# Mutational analysis of a minibinder against an Arm DNA-binding domain-containing protein

Target sequence, possibly a single domain of the Arm DNA-binding domain-containing protein: MQVLAHTIKTDCHFVLSYSKSGKLEYVKLKKGKMQPKLWDKIGKILPPTFEDLTSFKETLKGTVSYTEVVKEKNLFTEFNTIWFAFYENYTGFPPKFTGIDGKSLKQIITYLQSVCTTEEESLQVWQNLLNNWHKLDKFHQKNTDLKYINSQLNKLLQDAKQSNSGSKIKYSDNFQRKIIESLQS

Starting binder, 70 residues: NPNPDPPDLTFRKAGGHWYVLIEREGGNMRVEVDDPLVRILSRSDNELFLRFDAPLQEVLPIAQSIVERL

The two are predicted to dock like this:
């Protein structure tokens, strides 16, 4: 659940995201500057739960405008959700996620869409690659980032298929055989 | 620049911790963080990535103190 908060006098725009249980889990300043006056007040303008939003709208009417956003589910968001969940589980930390990461992820999605029949298959390939990350060559594991994954995507998919027979990607028999042969060096 | 722009801030909760990404182009992120509630996860010339062991209301004043010393 996503909410846009706009401080009217200072013209600051925040993106707020809430968990399934309605707890605040993300805050980003999208426009404006974090001035000292805003710092003193920011804790008072962030609804700690989504249920608190109605009370905050009423209490802060004329001071802060809150707009609920119906977030459209799209393929980029689904891929990125999988990446964040994997990265946190694998490293113990959330990824930073910069513009380079966004560009790399778009390219990964474009490639997987080109070799998969459906969007759901492309998501399953992505999930399976990351589920098998710990089984890959140690060199690959040293480069747990989207730029590297994008640059080596074909090889990583081959190596992951050899490590996990549970993949839902339908490769040709010849392609699967070549993957097995490349791993038997 | 004698009056650098305020940094961009992203706050994200994950795995029971609040994480704060502080970014500023051309900023010097060489601030000393000596608080038992804060761990520096990474640092570069343009960014500082922190993990807090505290609820958001305690994170905000600590993050403010860090930003003010940049």
């Amino acid at each position: 659940m996503q909410v846009l908060a706009h401080t009217i006098k200072t013209d600051c725009h925040f993106v707020l995201s809430y968990s399934k249980s309605g707890k605040l889990e993300y805050v980003k300043l999208k426009k404006g500057k974090m001035q000292p006056k805003l710092w003193d007040k920011i804790g008072k303008i962030l609804p700690p739960t989504f249920e608190d939003l109605t009370s905050f709208k009423e209490t802060l009417k004329g001071t802060v405008s809150y707009t609920e956003v119906v977030k459209e589910k799209n393929l980029f968001t689904e891929f990125n959700t999988i990446w964040f969940a994997f990265y946190e589980n694998y490293t113990g930390f959330p990824p930073k996620f910069t513009g380079i990461d966004g560009k790399s992820l778009k390219q990964i999605i474009t490639y997987l869409q080109s070799v998969c029949t459906t969007e759901e298959e492309s998501l399953q390939v992505w999930q399976n690659l990351l589920n098998n990350w710990h089984k890959l060559d140690k060199f690959h594991q040293k480069n747990t980032d989207l730029k590297y994954i994008n640059s080596q995507l074909n090889k990583l998919l081959q190596d992951a298929k050899q490590s996990n027979s549970g993949s839902k990607i339908k490769y040709s028999d010849n392609f699967q055989r070549k993957i097995i042969e490349s791993l038997q060096s | 620049n004698p009056n650098p722009d305020p940094p961009d801030l992203t706050f994200r909760k994950a795995g029971g911790h609040w994480y704060v990404l502080i970014e500023r182009e051309g900023g010097n992120m060489r601030v000393e963080v000596d608080d038992p509630l804060v761990r520096i996860l990474s640092r570069s010339d343009n960014e500082l990535f922190l993990r807090f062991d505290a609820p958001l209301q305690e994170v905000l004043p600590i993050a403010q103190s860090i930003v003010e010393r940049l």

The site comprised a target strand (E25 to L29), nearby loop residues (L24, K33, M34, L46) and a helical surface bearing W39, D40, I42 and G43. In the starting complex, strand 1 of the binder paired with the target strand through backbone hydrogen bonds, from F11 to V27 and from K13 to E25. The binder's helix lay against the helical surface, and its sheet also reached target F84, F93, P94 and K96.

Computational prediction, not measurement, underlay every structure and every reported effect. Each trial mutated the best design so far, the incumbent, and was compared with it.

## The paired strand and its surroundings

Trial 1 introduced T10V/R12M into strand 1. T10 had rested on target Y26 and hydrogen-bonded to K28, while R12 had contacted target Y26 and F84. The pair was predicted to be detrimental to binding. V10 still touched Y26 and K28 but lacked the hydrogen bond, and M12 kept only Y26. The binder also shifted, losing contacts with target P94 and K96. Removing polar groups may have unsettled the strand, though neither mutation could be singled out.

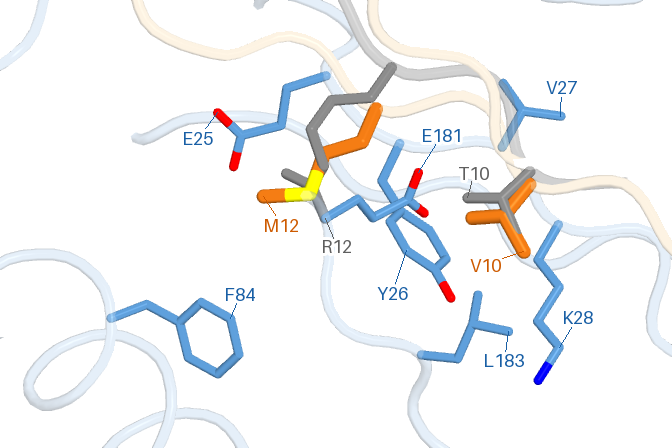
T10V/R12M near target Y26, K28 and F84, with old side chains in gray, new ones in orange and target residues in blue. The close-ups each come from a single predicted structure, whose polar contacts are dashed; the text goes by what most predictions agree on, which may be fewer bonds.

Trial 2 tested A14W/L21Y, at sheet positions that had touched target P94 and K96, respectively. Per the model, recognition of the target was probably about the same. W14 hydrogen-bonded to target E88 and spread over G92, F93 and P94, while Y21 stayed on K96. Binder L9 gained a backbone hydrogen bond to target L29, and binder R12 a salt bridge to E88. The added contacts brought no evident advantage, and the mutations were not kept.

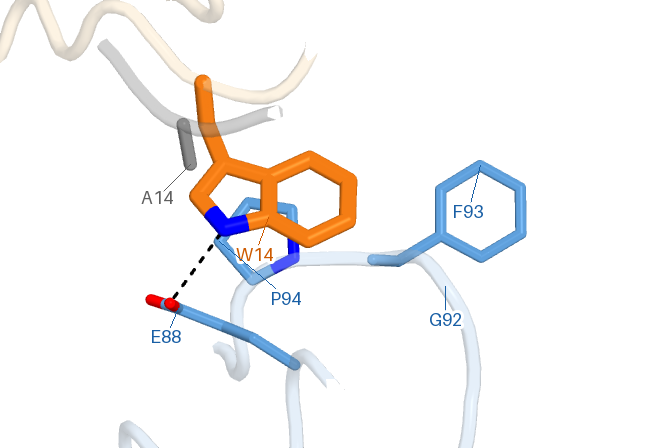
A14W beside target E88, G92, F93 and P94.

Trial 3 made L56A in the helix, where leucine had only grazed target L24 and L46. The variant was predicted to bind far less strongly, and it could not be placed reliably on the target. Such marginal contacts hardly explained the loss; the leucine may instead have supported the binder's own fold.

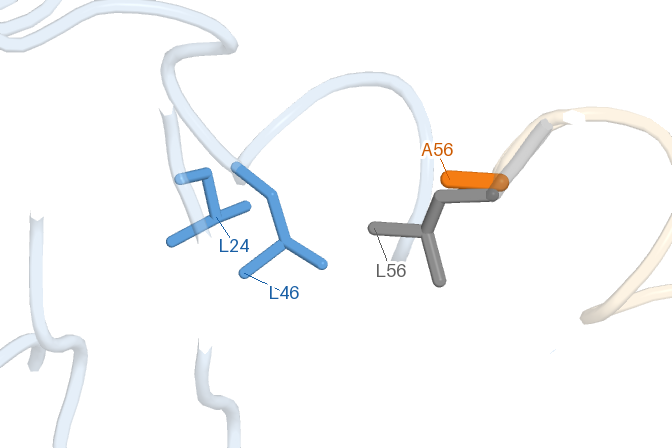
L56A, overlaid on the earlier design's pose, with target L24 and L46.

Trial 4 made F11M. The phenylalanine had paired with the backbone of target V27 and leaned on both V27 and W39. The modelled hold on the target was looser than the incumbent's. M11 retained the backbone bond but neither packing contact, and binder Q57 and A14 left target G43 and P94. New hydrogen bonds to target L29 and D40 did not compensate. The aromatic ring probably filled the space between strand and helix better than a flexible methionine.

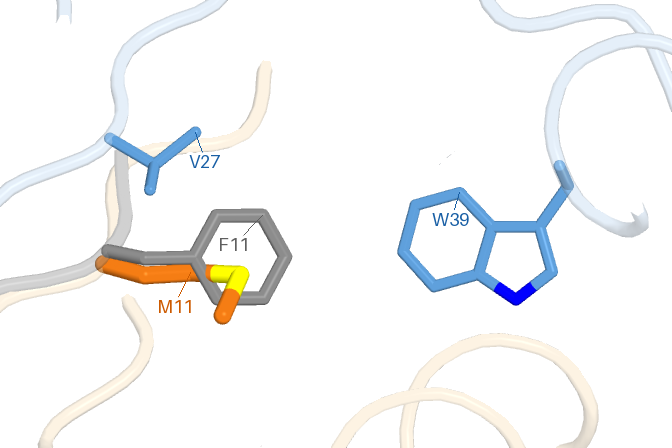
F11M with target V27 and W39.

Trial 5 placed W18N in strand 2, replacing a tryptophan that lay against target L24 and E25. Predicted affinity went down sharply, and no dependable binding arrangement emerged. A small polar amide probably could not replace the broad indole surface covering this end of the target strand.

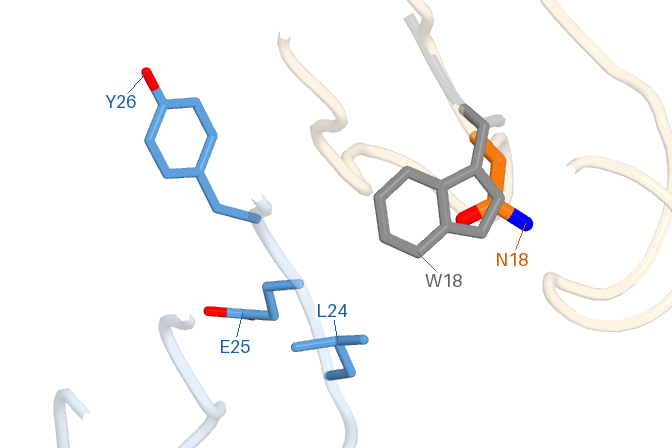
W18N alongside target L24, E25 and Y26.

Trial 6 combined R12M/R51A. R12 had contacted target Y26 and F84, and R51, in strand 4, had just brushed target F93. The variant was computed to be a much weaker binder than the incumbent. M12 again kept only Y26, and A51 made no lasting contact. Other sheet contacts were redistributed, including a new hydrogen bond from binder Y19 to target E88. Losing either arginine could have been responsible.

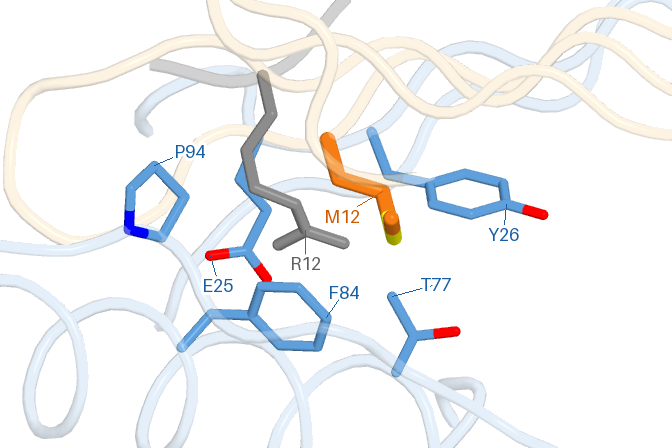
R12M among target Y26, F84 and P94.

## The helix face and the adjoining strand

Trial 7 introduced A63V/Q64R at two helix positions that both touched target W39. The pair was predicted to be beneficial for binding, and it replaced the starting design as the incumbent. Both new residues stayed on W39, and R64 added a salt bridge to target D40. Binder L9 gained a backbone bond to target L29 while leaving M34, and binder F11 lost contact with W39. Arginine plausibly suited this spot because its aliphatic stem could lie on the indole while its charge reached the aspartate, although valine may also have contributed.

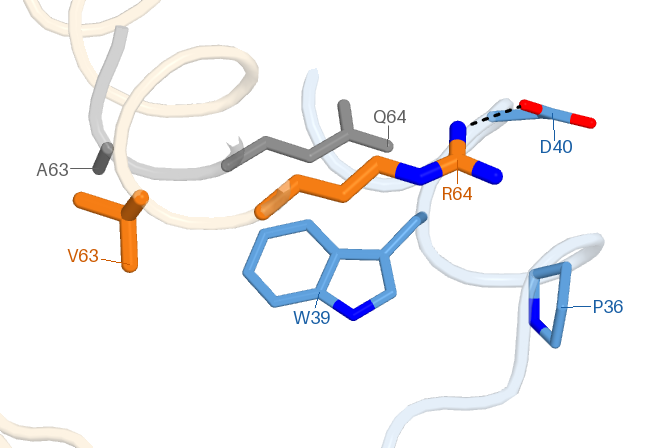
A63V/Q64R facing target P36, W39 and D40.

Trial 8 tested R12D/L56V, altering the arginine on target Y26 and F84 and the leucine at the fringe of target L24 and L46. Per the model, recognition was probably severely impaired, and the binder's position became uncertain. A short acidic side chain may have been unwelcome near target E25 and E88, while β-branched valine is less suited to a helix. Their effects were not separated.

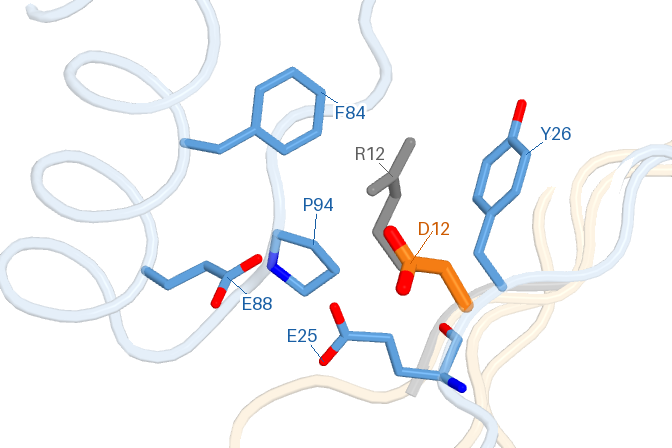
R12D, superposed on the earlier design's pose, with target E25, Y26, F84 and E88.

Trial 9 made L9K, at a residue that now paired with target L29 and nestled against W39. The variant was expected to bind much less strongly, and no well-defined complex was obtained. Lysine could in principle make the same backbone bond, so the likelier cost was placing a charge in a hydrophobic setting.

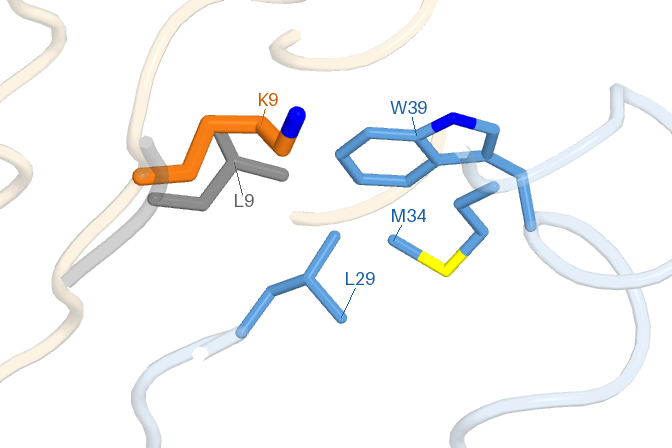
L9K near target L29, M34 and W39.

## The loops, helix and sheet margins

Trial 10 combined P2N/A14V. P2 had no persistent partner on the target, and A14 had touched target P94. The predicted hold remained about as it was, and the incumbent stayed. Neither new residue engaged the target steadily, and binder Y19 and L21 lost target F93 and K96. Together with trial 2, this suggested that the patch around P94 contributed little.

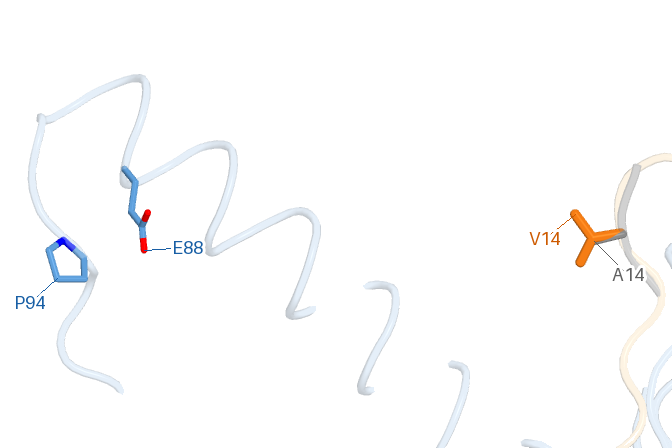
A14V with target E88 and P94.

Trial 11 made P6D in the N-terminal loop, where proline had rested against target K33. Computed affinity went up, and the mutation was carried forward. D6 preserved the packing and added a salt bridge to K33, so charge complementarity with this lysine was the likely reason.

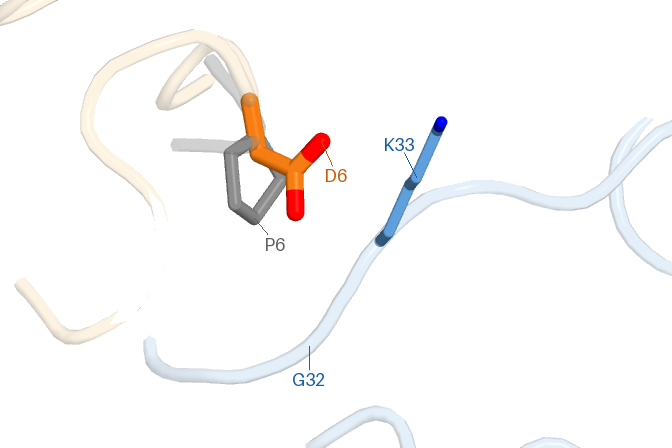
P6D next to target G32 and K33.

Trial 12 made L60E, replacing a helix leucine seated on target I42. The variant was modelled as a far weaker binder than the incumbent, with no trustworthy placement on the target. Burying a carboxylate against isoleucine would probably have cost both hydration and hydrophobic packing.

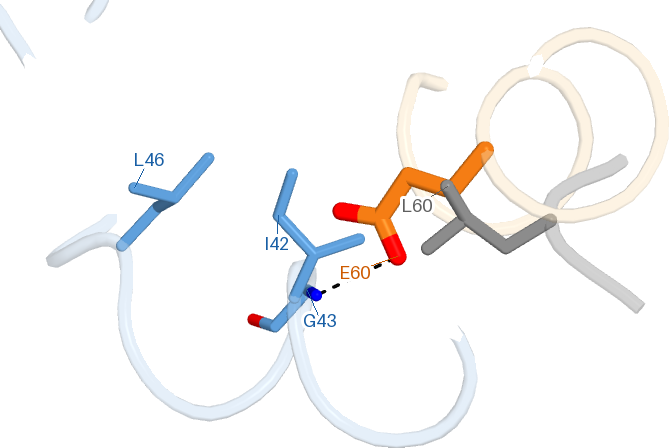
L60E with target I42, G43 and L46.

Trial 13 introduced G15D/I40E, in a loop and in strand 3, at positions without stable target contacts. The pair was predicted to benefit binding and joined the incumbent. Neither acid acquired a steady partner, and binder Y19 and L21 came away from target F93 and K96. The contacts did not explain the gain, which could not be assigned to either mutation.

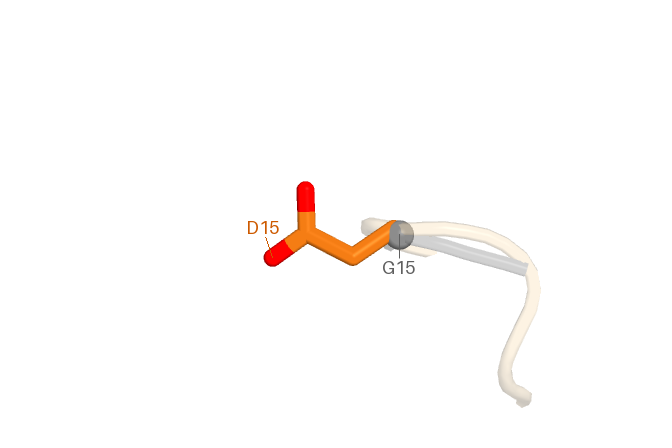
G15D, with no target residue near enough to be drawn.

Trial 14 made P4L at an N-terminal loop position that had not consistently touched the target. Per the model, this probably impaired recognition. L4 likewise made no regular contact, leaving no explanation at the interface; proline may have helped to restrain the loop leading to binder D6.

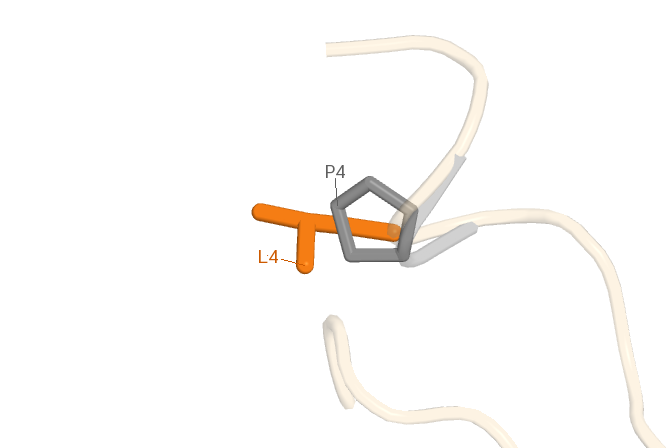
P4L, with the old binder overlaid on the new pose and no target residue within drawing range.

Trial 15 placed S42E in strand 3, where serine had no sustained target contact. The variant was predicted to bind about as strongly as the incumbent and was not retained. E42 did reach target K96 and formed a salt bridge. At this margin, the attraction may only have offset the cost of desolvating and ordering two long side chains.

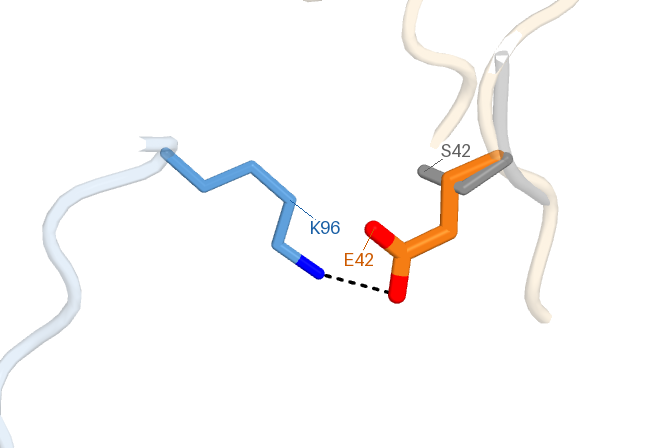
S42E and target K96, with the old binder superposed on the new pose.

Trial 16 tested T10V/L56M. T10 had lain on target Y26 and hydrogen-bonded to K28, and L56 had skimmed target L24 and L46. The modelled hold was much looser. V10 touched Y26 and K28 without the hydrogen bond, M56 only grazed target V27, and the binder shifted, with its Q57 parting from target G43. Both T10V variants had shifted, and every replacement of L56 accompanied a large loss, so either mutation may have contributed.

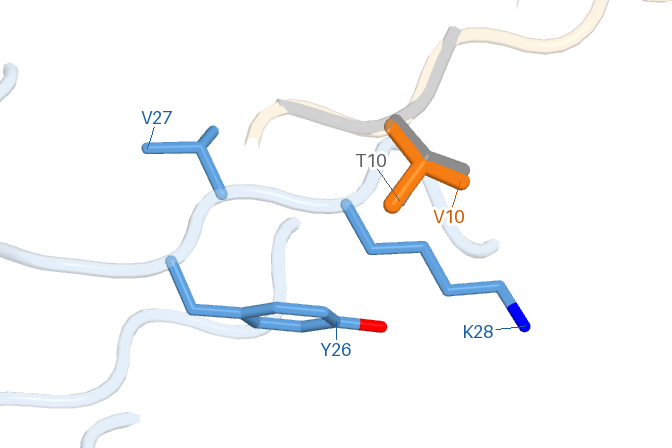
T10V with target Y26, V27 and K28, the old binder laid over the new pose.

Trial 17 made P2N alone, at a proline with no lasting target contact. Predicted affinity held roughly steady, and the incumbent was unchanged. N2 found no steady partner either, suggesting, as in trial 10, that this position mattered little.

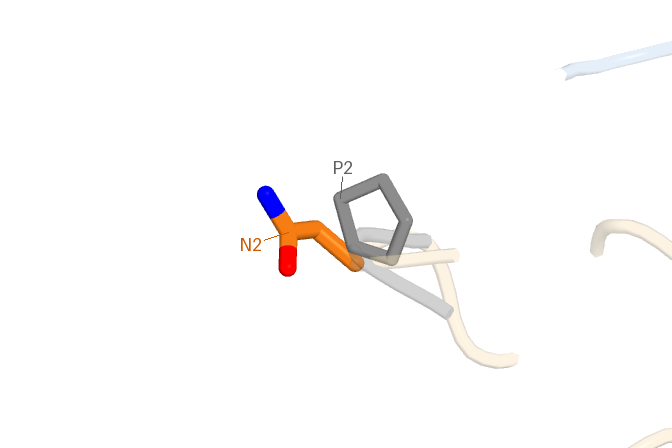
P2N, with no target residue close enough to appear.

## The interface as a whole

The best design was that of trial 13, carrying P6D/G15D/I40E/A63V/Q64R. It was predicted to bind far better than the starting design, and its interface was modelled with confidence.

Final binder sequence: NPNPDDPDLTFRKADGHWYVLIEREGGNMRVEVDDPLVRELSRSDNELFLRFDAPLQEVLPIVRSIVERL

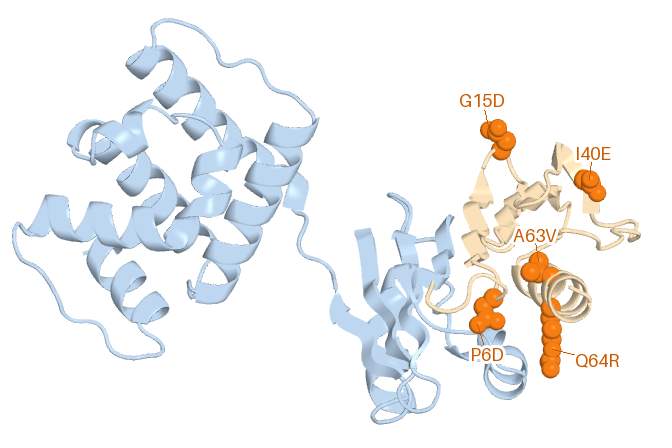
The final complex, with the target in pale blue, the binder in pale orange and side chains differing from the start as orange spheres.

The predictions favored a binder strand that paired through positions 9, 11 and 13 with target L29, V27 and E25. They preferred hydrophobic leucine at 9 and large aromatics at 11 and 18. Threonine at 10 and arginine at 12 also appeared worth keeping, although they were changed only in double mutants. On the binder helix, the favored arrangement put Q57 at the backbone of target G43, leucine at 60 against I42, and valine and arginine at 63 and 64 over W39, with the arginine reaching D40. Aspartate at 6 complemented target K33, and the acidic pair at 15 and 40 helped for unexplained reasons.

The predictions argued against charge at binder positions 9 and 60, loss of the rings at 11 and 18, and replacement of L56 or P4, despite their scant contact with the target. Extra contacts between target E88 and K96 offered no predicted gain, so the surfaces to prioritize were the target strand, K33 and the helical face around W39.